# Shaping a nanobody against a Kineococcus protein

Our target is a subtilisin inhibitor-like protein from Kineococcus, possibly just one domain of it.

Here is the target: MSSSASPSGPVSASATGSSVTVTVDDGNGGRQTWELSCSADGVVAGDHPDAQNACAAIAAAKKPWAPVPKDAACTMIYGGPQTATVKGTWDGVDVDAAFNREDGCEIARWDRIAPLLQPGTPAGRGGSGGGT

And here is the starting nanobody: QVQLQESGGGLVQAGGSLRLSCAKSGRTSSIVIMGWFRQAPGKEREFVAAILLDEGRTNYADSVKGRFTILRDKGMNTAYLQMNSLEPEDTAVYYCAAYDVNEGPFDPFSFWGQGTQVTVSS

The site centres on the target's helix from Gly104 to Arg112, flanked by loops around Pro69, Ile77 and Arg125. Numbering runs sequentially along each chain, with no antibody scheme.

Nothing here is measured: every structure and every effect on binding is a model's prediction. Each design mutates the parent, our best nanobody so far. We begin with one that has no reliable bound position.

## 1. Positions 33, 102 and 106

We change isoleucine 33 to leucine in CDR1, with asparagine 102 to aspartate and phenylalanine 106 to methionine in CDR3. Predicted binding is about the same, and the parent stays. Neither has a trustworthy pose to interpret.

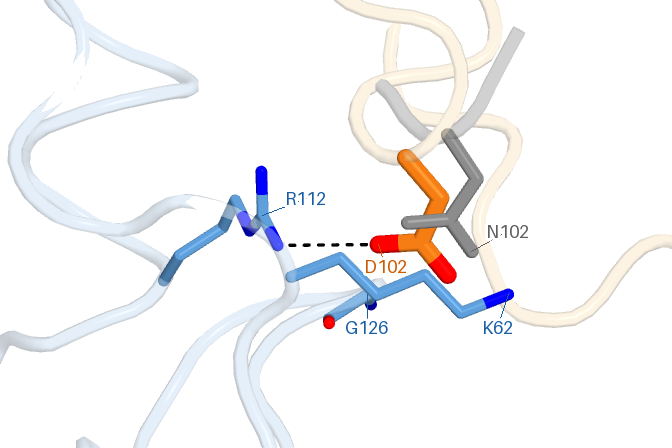
Asparagine 102 to aspartate, overlaid near target Lys62, Arg112 and Gly126, with the old side chain gray, the new orange and the target blue. In every panel, a dashed line is a polar contact in that particular model; a bond that most other predictions lack is treated as absent in the text.

## 2. Positions 29, 30, 51 and 106

Next come serine 29 to tyrosine and serine 30 to aspartate in CDR1, isoleucine 51 to aspartate in CDR2, and phenylalanine 106 to leucine. This is a poorer predicted binder. With the pose still uncertain, contacts cannot tell us why.

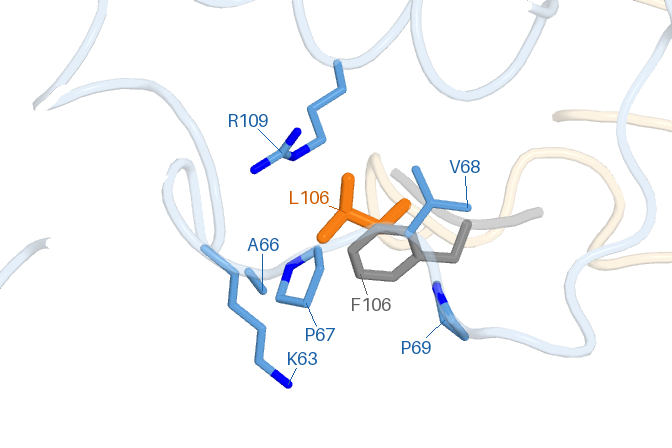
Phenylalanine 106 to leucine, near target Val68, Pro69 and Arg109.

## 3. Position 30

Serine 30 to leucine, alone, gives a better predicted binder and a new parent. A pose emerges, with Leu30 grazing target Ala123 and Gly124. A greasy side chain may suit these small residues, though the contact is light.

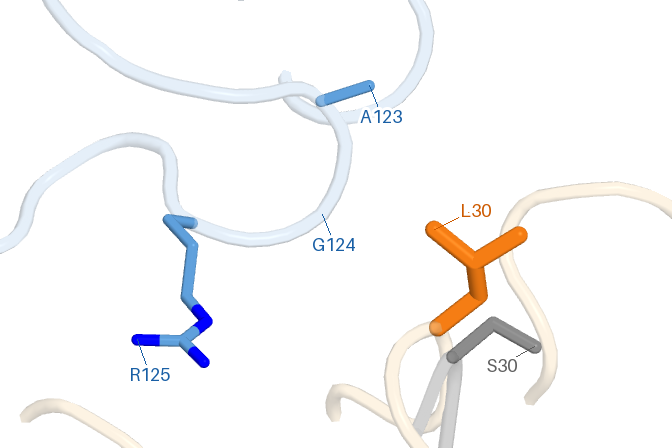
Serine 30 to leucine, beside target Ala123, Gly124 and Arg125.

## 4. Positions 54, 101 and 104

Now take aspartate 54 to serine in CDR2, with valine 101 to alanine and glycine 104 to tyrosine in CDR3. The result is a far better predicted binder, and we carry all three forward.

Where Asp54 hydrogen-bonds to target Ser128, Ser54 lies against target Arg125 and bonds to the backbone of Gly126. Ala101 keeps valine's packing on target Ala108 and Arg112 but loses a backbone hydrogen bond. Position 104 has no steady contact either way. We cannot divide the credit.

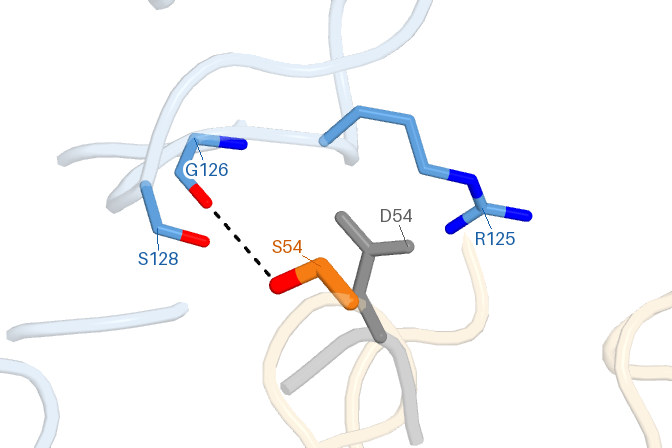
Aspartate 54 to serine, with target Arg125, Gly126 and Ser128.

## 5. Positions 58 and 105

Threonine 58 to methionine in CDR2 and proline 105 to lysine in CDR3 make a poorer predicted binder. Both residues at 58 merely brush target Ile77, while Lys105 loses proline's light touch on target Arg112. Losing proline's stiffness may matter, but the contacts explain little.

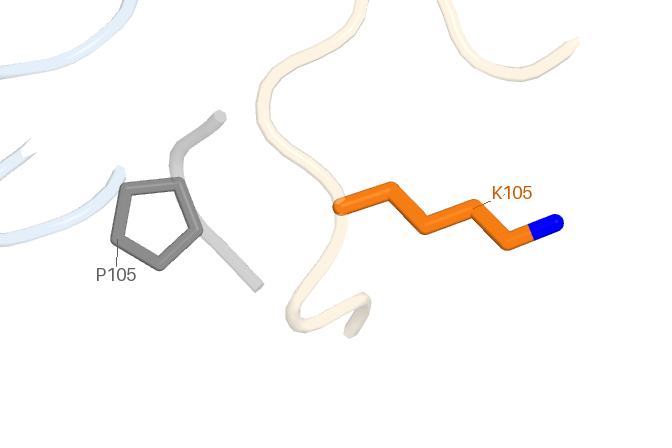
Proline 105 to lysine, with the old binder laid onto the new pose.

## 6. Positions 55, 57, 101 and 105

Here we combine glutamate 55 to glycine and arginine 57 to histidine in CDR2 with alanine 101 to isoleucine and proline 105 to isoleucine. Again we have a poorer predicted binder.

Gly55 gives up glutamate's hold on target Gly127 and Ser128, and position 57 shifts from target Gly79 to Tyr78. Both isoleucines find new partners, but the binder's Leu30 and Val32 lose their packing. Gains in CDR3 may be costing CDR1 its seat.

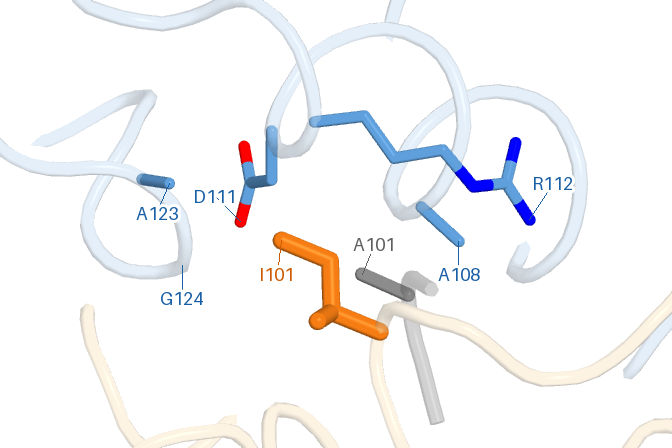
Alanine 101 to isoleucine, among target Ala108, Asp111, Arg112 and Ala123.

## 7. Position 108

With proline 108 to asparagine in CDR3, predicted binding is essentially unchanged, so we keep the parent. A faint contact with target Ala73 disappears, and the binder's Phe106 moves from target Pro69 toward the helix. This proline seems dispensable.

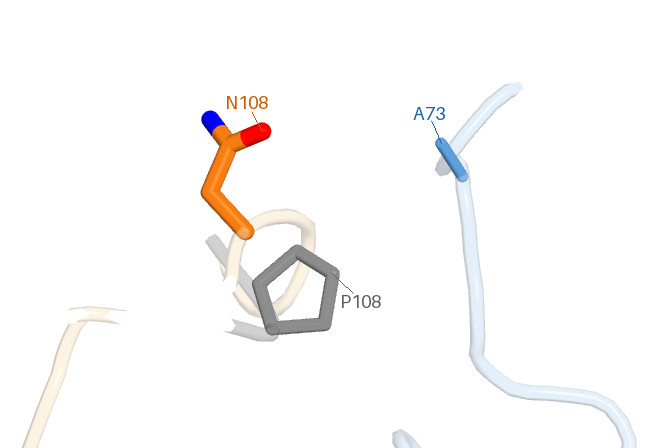
Proline 108 to asparagine, near target Ala73.

## 8. Positions 54 and 101

Serine 54 to arginine plus alanine 101 to serine yields a far poorer predicted binder. Arg54 forms a salt bridge with target Asp111, but abandons serine's contacts with target Arg125 and Gly126. Ser101 leaves target Arg112 and bonds to the backbone of Gly124. The binder's Leu30 and Val32 again lose their packing, which the new polar bonds apparently cannot repay.

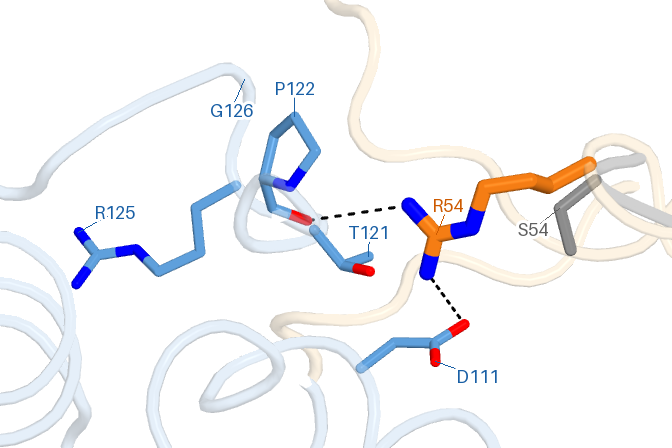
Serine 54 to arginine, with target Asp111, Pro122, Arg125 and Gly126.

## 9. Position 32

What about valine 32 to threonine in CDR1? It is a far poorer predicted binder. Valine rests on target Ala108, whereas threonine sits against target Gly124, and the binder's Leu30 and Ala101 each lose a contact. The swap essentially replaces a methyl with a hydroxyl, so this spot probably needs a nonpolar group.

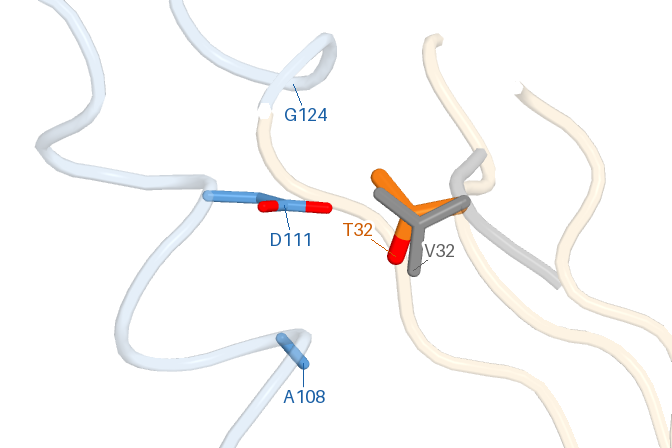
Valine 32 to threonine, with target Ala108, Asp111 and Gly124.

## 10. Positions 29, 32, 59 and 99

We try serine 29 to phenylalanine, valine 32 to isoleucine, asparagine 59 to valine in CDR2 and tyrosine 99 to glutamine in CDR3. This better predicted binder becomes the parent.

Ile32 extends beyond target Ala108 to Ile107, Asp111 and Gly124. Val59 gives up a hydrogen bond but covers both target Met76 and Ile77. Gln99 trades packing on target Cys105 for a bond to the backbone of Gly104, and Phe29 only skims the target. Broader nonpolar packing plausibly helps, though no mutation is isolated.

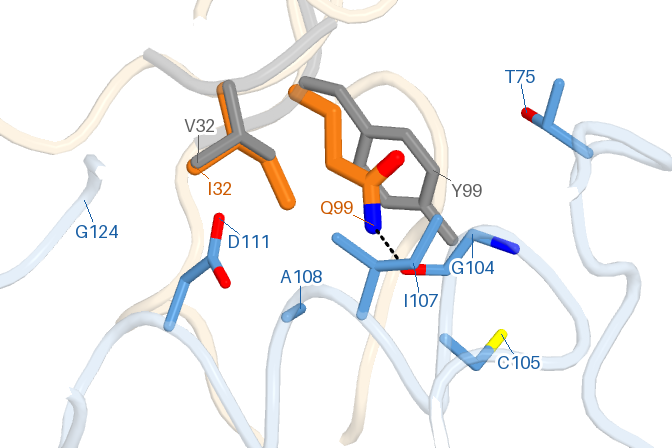
Valine 32 to isoleucine and tyrosine 99 to glutamine, with target Gly104, Cys105, Ile107 and Ala108.

## 11. Position 101

Alanine 101 to tyrosine is a poorer predicted binder. Tyrosine leaves target Ala108 and spreads across Asp111, Arg112, Ala123 and Gly124, while the binder's Leu30 loses target Ala123. Isoleucine and serine here also accompany that loss, so I suspect a small, nonpolar residue best preserves CDR1's fit.

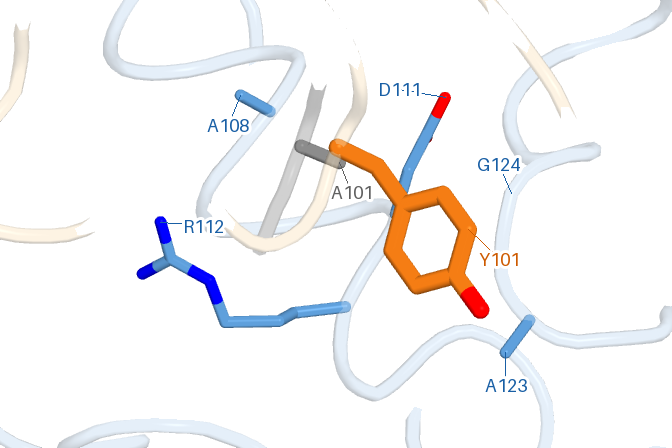
Alanine 101 to tyrosine, among target Asp111, Arg112, Ala123 and Gly124.

## 12. Positions 57 and 106

Arginine 57 to glycine and phenylalanine 106 to glycine leave predicted binding about level, and the parent stands. We lose arginine's packing on target Tyr78 and Gly79, and phenylalanine's on target Val68, Pro69, Arg109 and Arg112. The binder's Tyr104 and Pro105 settle onto target Pro69, perhaps compensating.

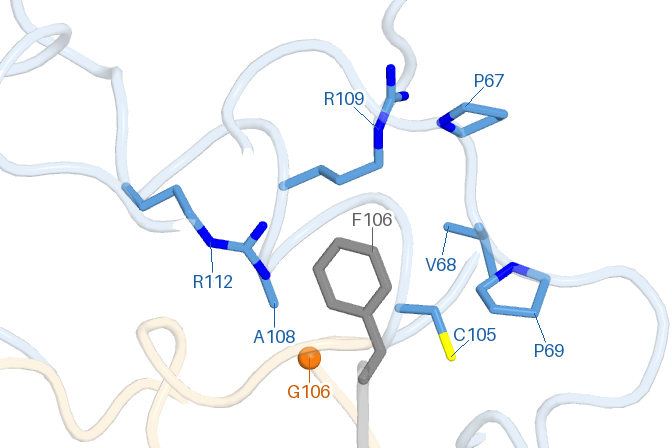
Phenylalanine 106 to glycine, with target Val68, Pro69, Arg109 and Arg112.

## 13. Positions 32, 51, 106 and 108

Together, isoleucine 32 to serine, isoleucine 51 to tyrosine, phenylalanine 106 to methionine and proline 108 to isoleucine make a far poorer predicted binder. No dependable pose remains. Given the threonine result, removing Ile32's packing on the target helix is my suspect, but any of the four could contribute.

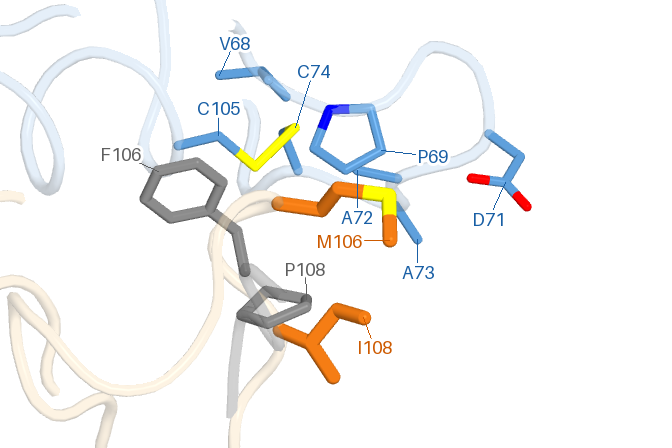
Phenylalanine 106 to methionine and proline 108 to isoleucine, laid onto the parent's pose near target Pro69 and Ala73.

## 14. Positions 32, 54, 102 and 108

Consider isoleucine 32 to valine, serine 54 to leucine, asparagine 102 to tyrosine and proline 108 to tryptophan. This too is a far poorer predicted binder. Val32 retains only target Ala108, and Leu54 has no hydroxyl to bond with target Gly126. Tyr102 hardly engages, and Trp108's wider packing on target Ala73 to Thr75 seems insufficient compensation.

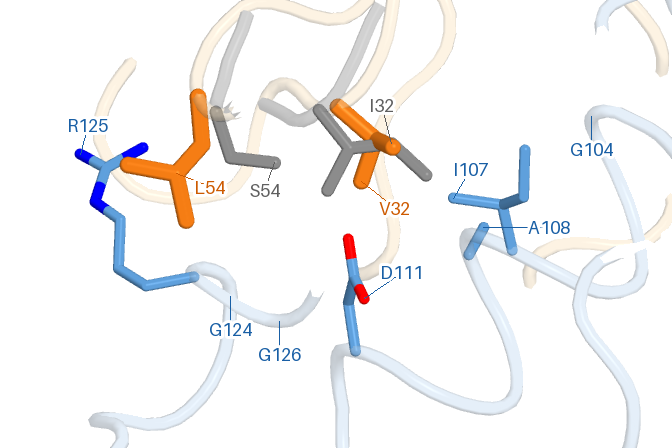
Isoleucine 32 to valine and serine 54 to leucine, with target Ile107, Ala108, Arg125 and Gly126.

## 15. Position 52

Leucine 52 to aspartate in CDR2 gives a far poorer predicted binder, with no reliable pose. In the parent, leucine nestles against target Ile77 and Ile107. Burying a charge against two isoleucines is probably too costly.

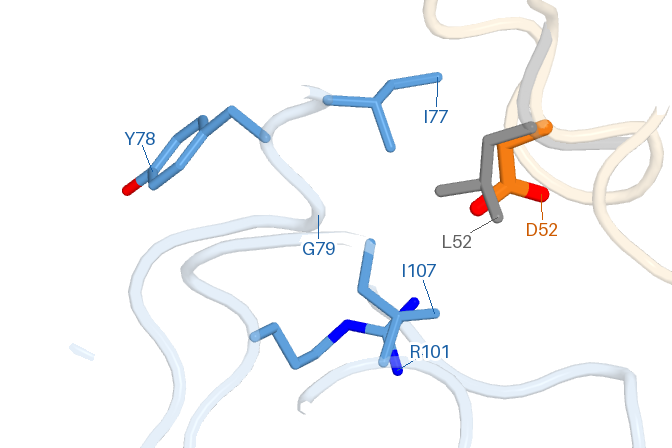
Leucine 52 to aspartate, laid onto the parent's pose near target Ile77 and Ile107.

## 16. Position 55

After glutamate 55 to proline, we have a far poorer predicted binder whose placement is uncertain. The parent's glutamate forms a salt bridge with target Arg101 and bonds to the backbone of Ser128. Proline offers neither and may also distort CDR2, since the earlier glycine design at least keeps a pose.

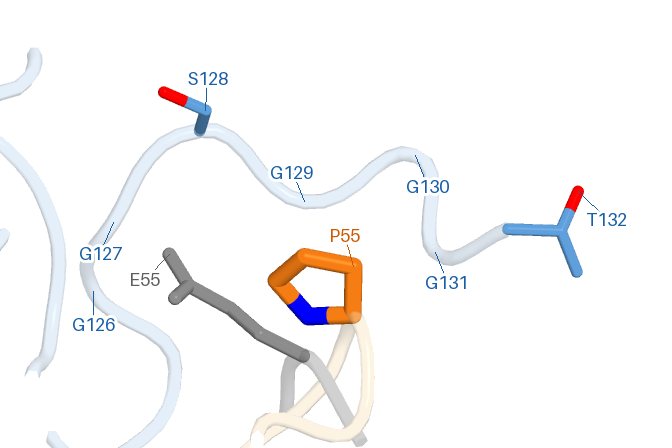
Glutamate 55 to proline, laid onto the parent's pose near target Gly127 and Ser128.

## 17. Positions 99, 106 and 109

Within CDR3, glutamine 99 to isoleucine, phenylalanine 106 to leucine and phenylalanine 109 to threonine produce a poorer predicted binder. Ile99 cannot make glutamine's bond to target Gly104. Leu106 leaves the target's Pro69 loop and lies along the helix, and Thr109 loses a slight touch on target Thr75. The binder's Glu55 also loses its salt bridge, so missing polar anchors may be responsible.

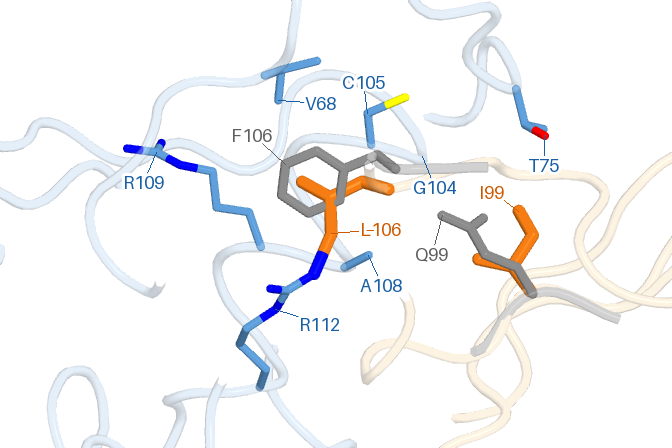
Phenylalanine 106 to leucine and glutamine 99 to isoleucine, with target Gly104, Cys105 and Arg109.

## 18. Positions 106 and 108

Phenylalanine 106 to glycine returns, now with proline 108 to glycine. The design is a better predicted binder, and we keep it.

Gly106 replaces the ring's packing with a backbone-to-backbone hydrogen bond to target Ala73, which Gly108 only brushes. The binder's Ala101 leaves target Ala108, but it and Glu103 gain backbone bonds to target Arg112, and Tyr104 packs on target Pro69. A more flexible CDR3 may settle closer, though neither glycine is tested alone.

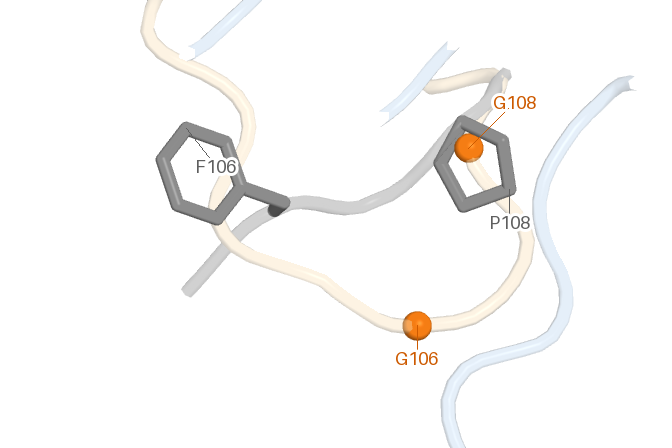
Phenylalanine 106 to glycine and proline 108 to glycine, with the old binder laid onto the new pose.

## The resulting nanobody

That design is our best overall, a far better predicted binder than the start, with a confidently modelled interface.

Its sequence is: QVQLQESGGGLVQAGGSLRLSCAKSGRTFLIIIMGWFRQAPGKEREFVAAILLSEGRTVYADSVKGRFTILRDKGMNTAYLQMNSLEPEDTAVYYCAAQDANEYPGDGFSFWGQGTQVTVSS

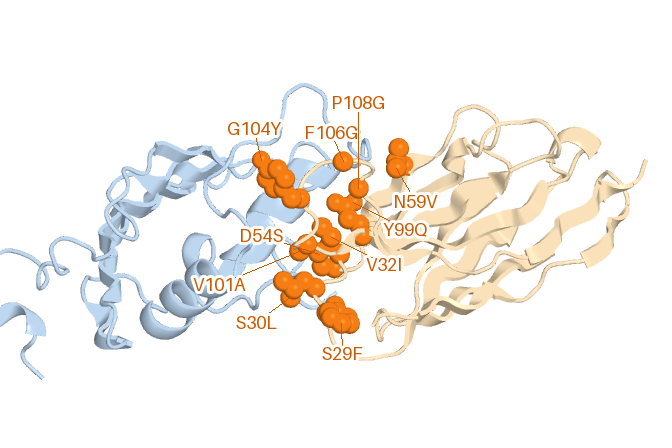
The whole complex, with the target pale blue, the binder pale orange and side chains that differ from the start as orange spheres.

So what does this target want? The predictions favor nonpolar packing: Ile32 on the target helix, Leu52 against target Ile77 and Ile107, Leu30 by target Ala123, and Val59 on target Met76 and Ile77.

Around that, they favor well-placed polar groups: Glu55 paired with target Arg101, a small Ser54 beside target Arg125, and Gln99 bonding to target Gly104. In CDR3, they favor alanine at 101 and glycines at 106 and 108, with the backbone bonding to target Arg112 and Ala73 and Tyr104 lying on the target's Pro69 loop.

They argue against a polar residue at 32, aspartate at 52, proline at 55 and bulk at 101, and less directly against bulk at 54. Extra contacts are not expected to help when they cost CDR1 its packing.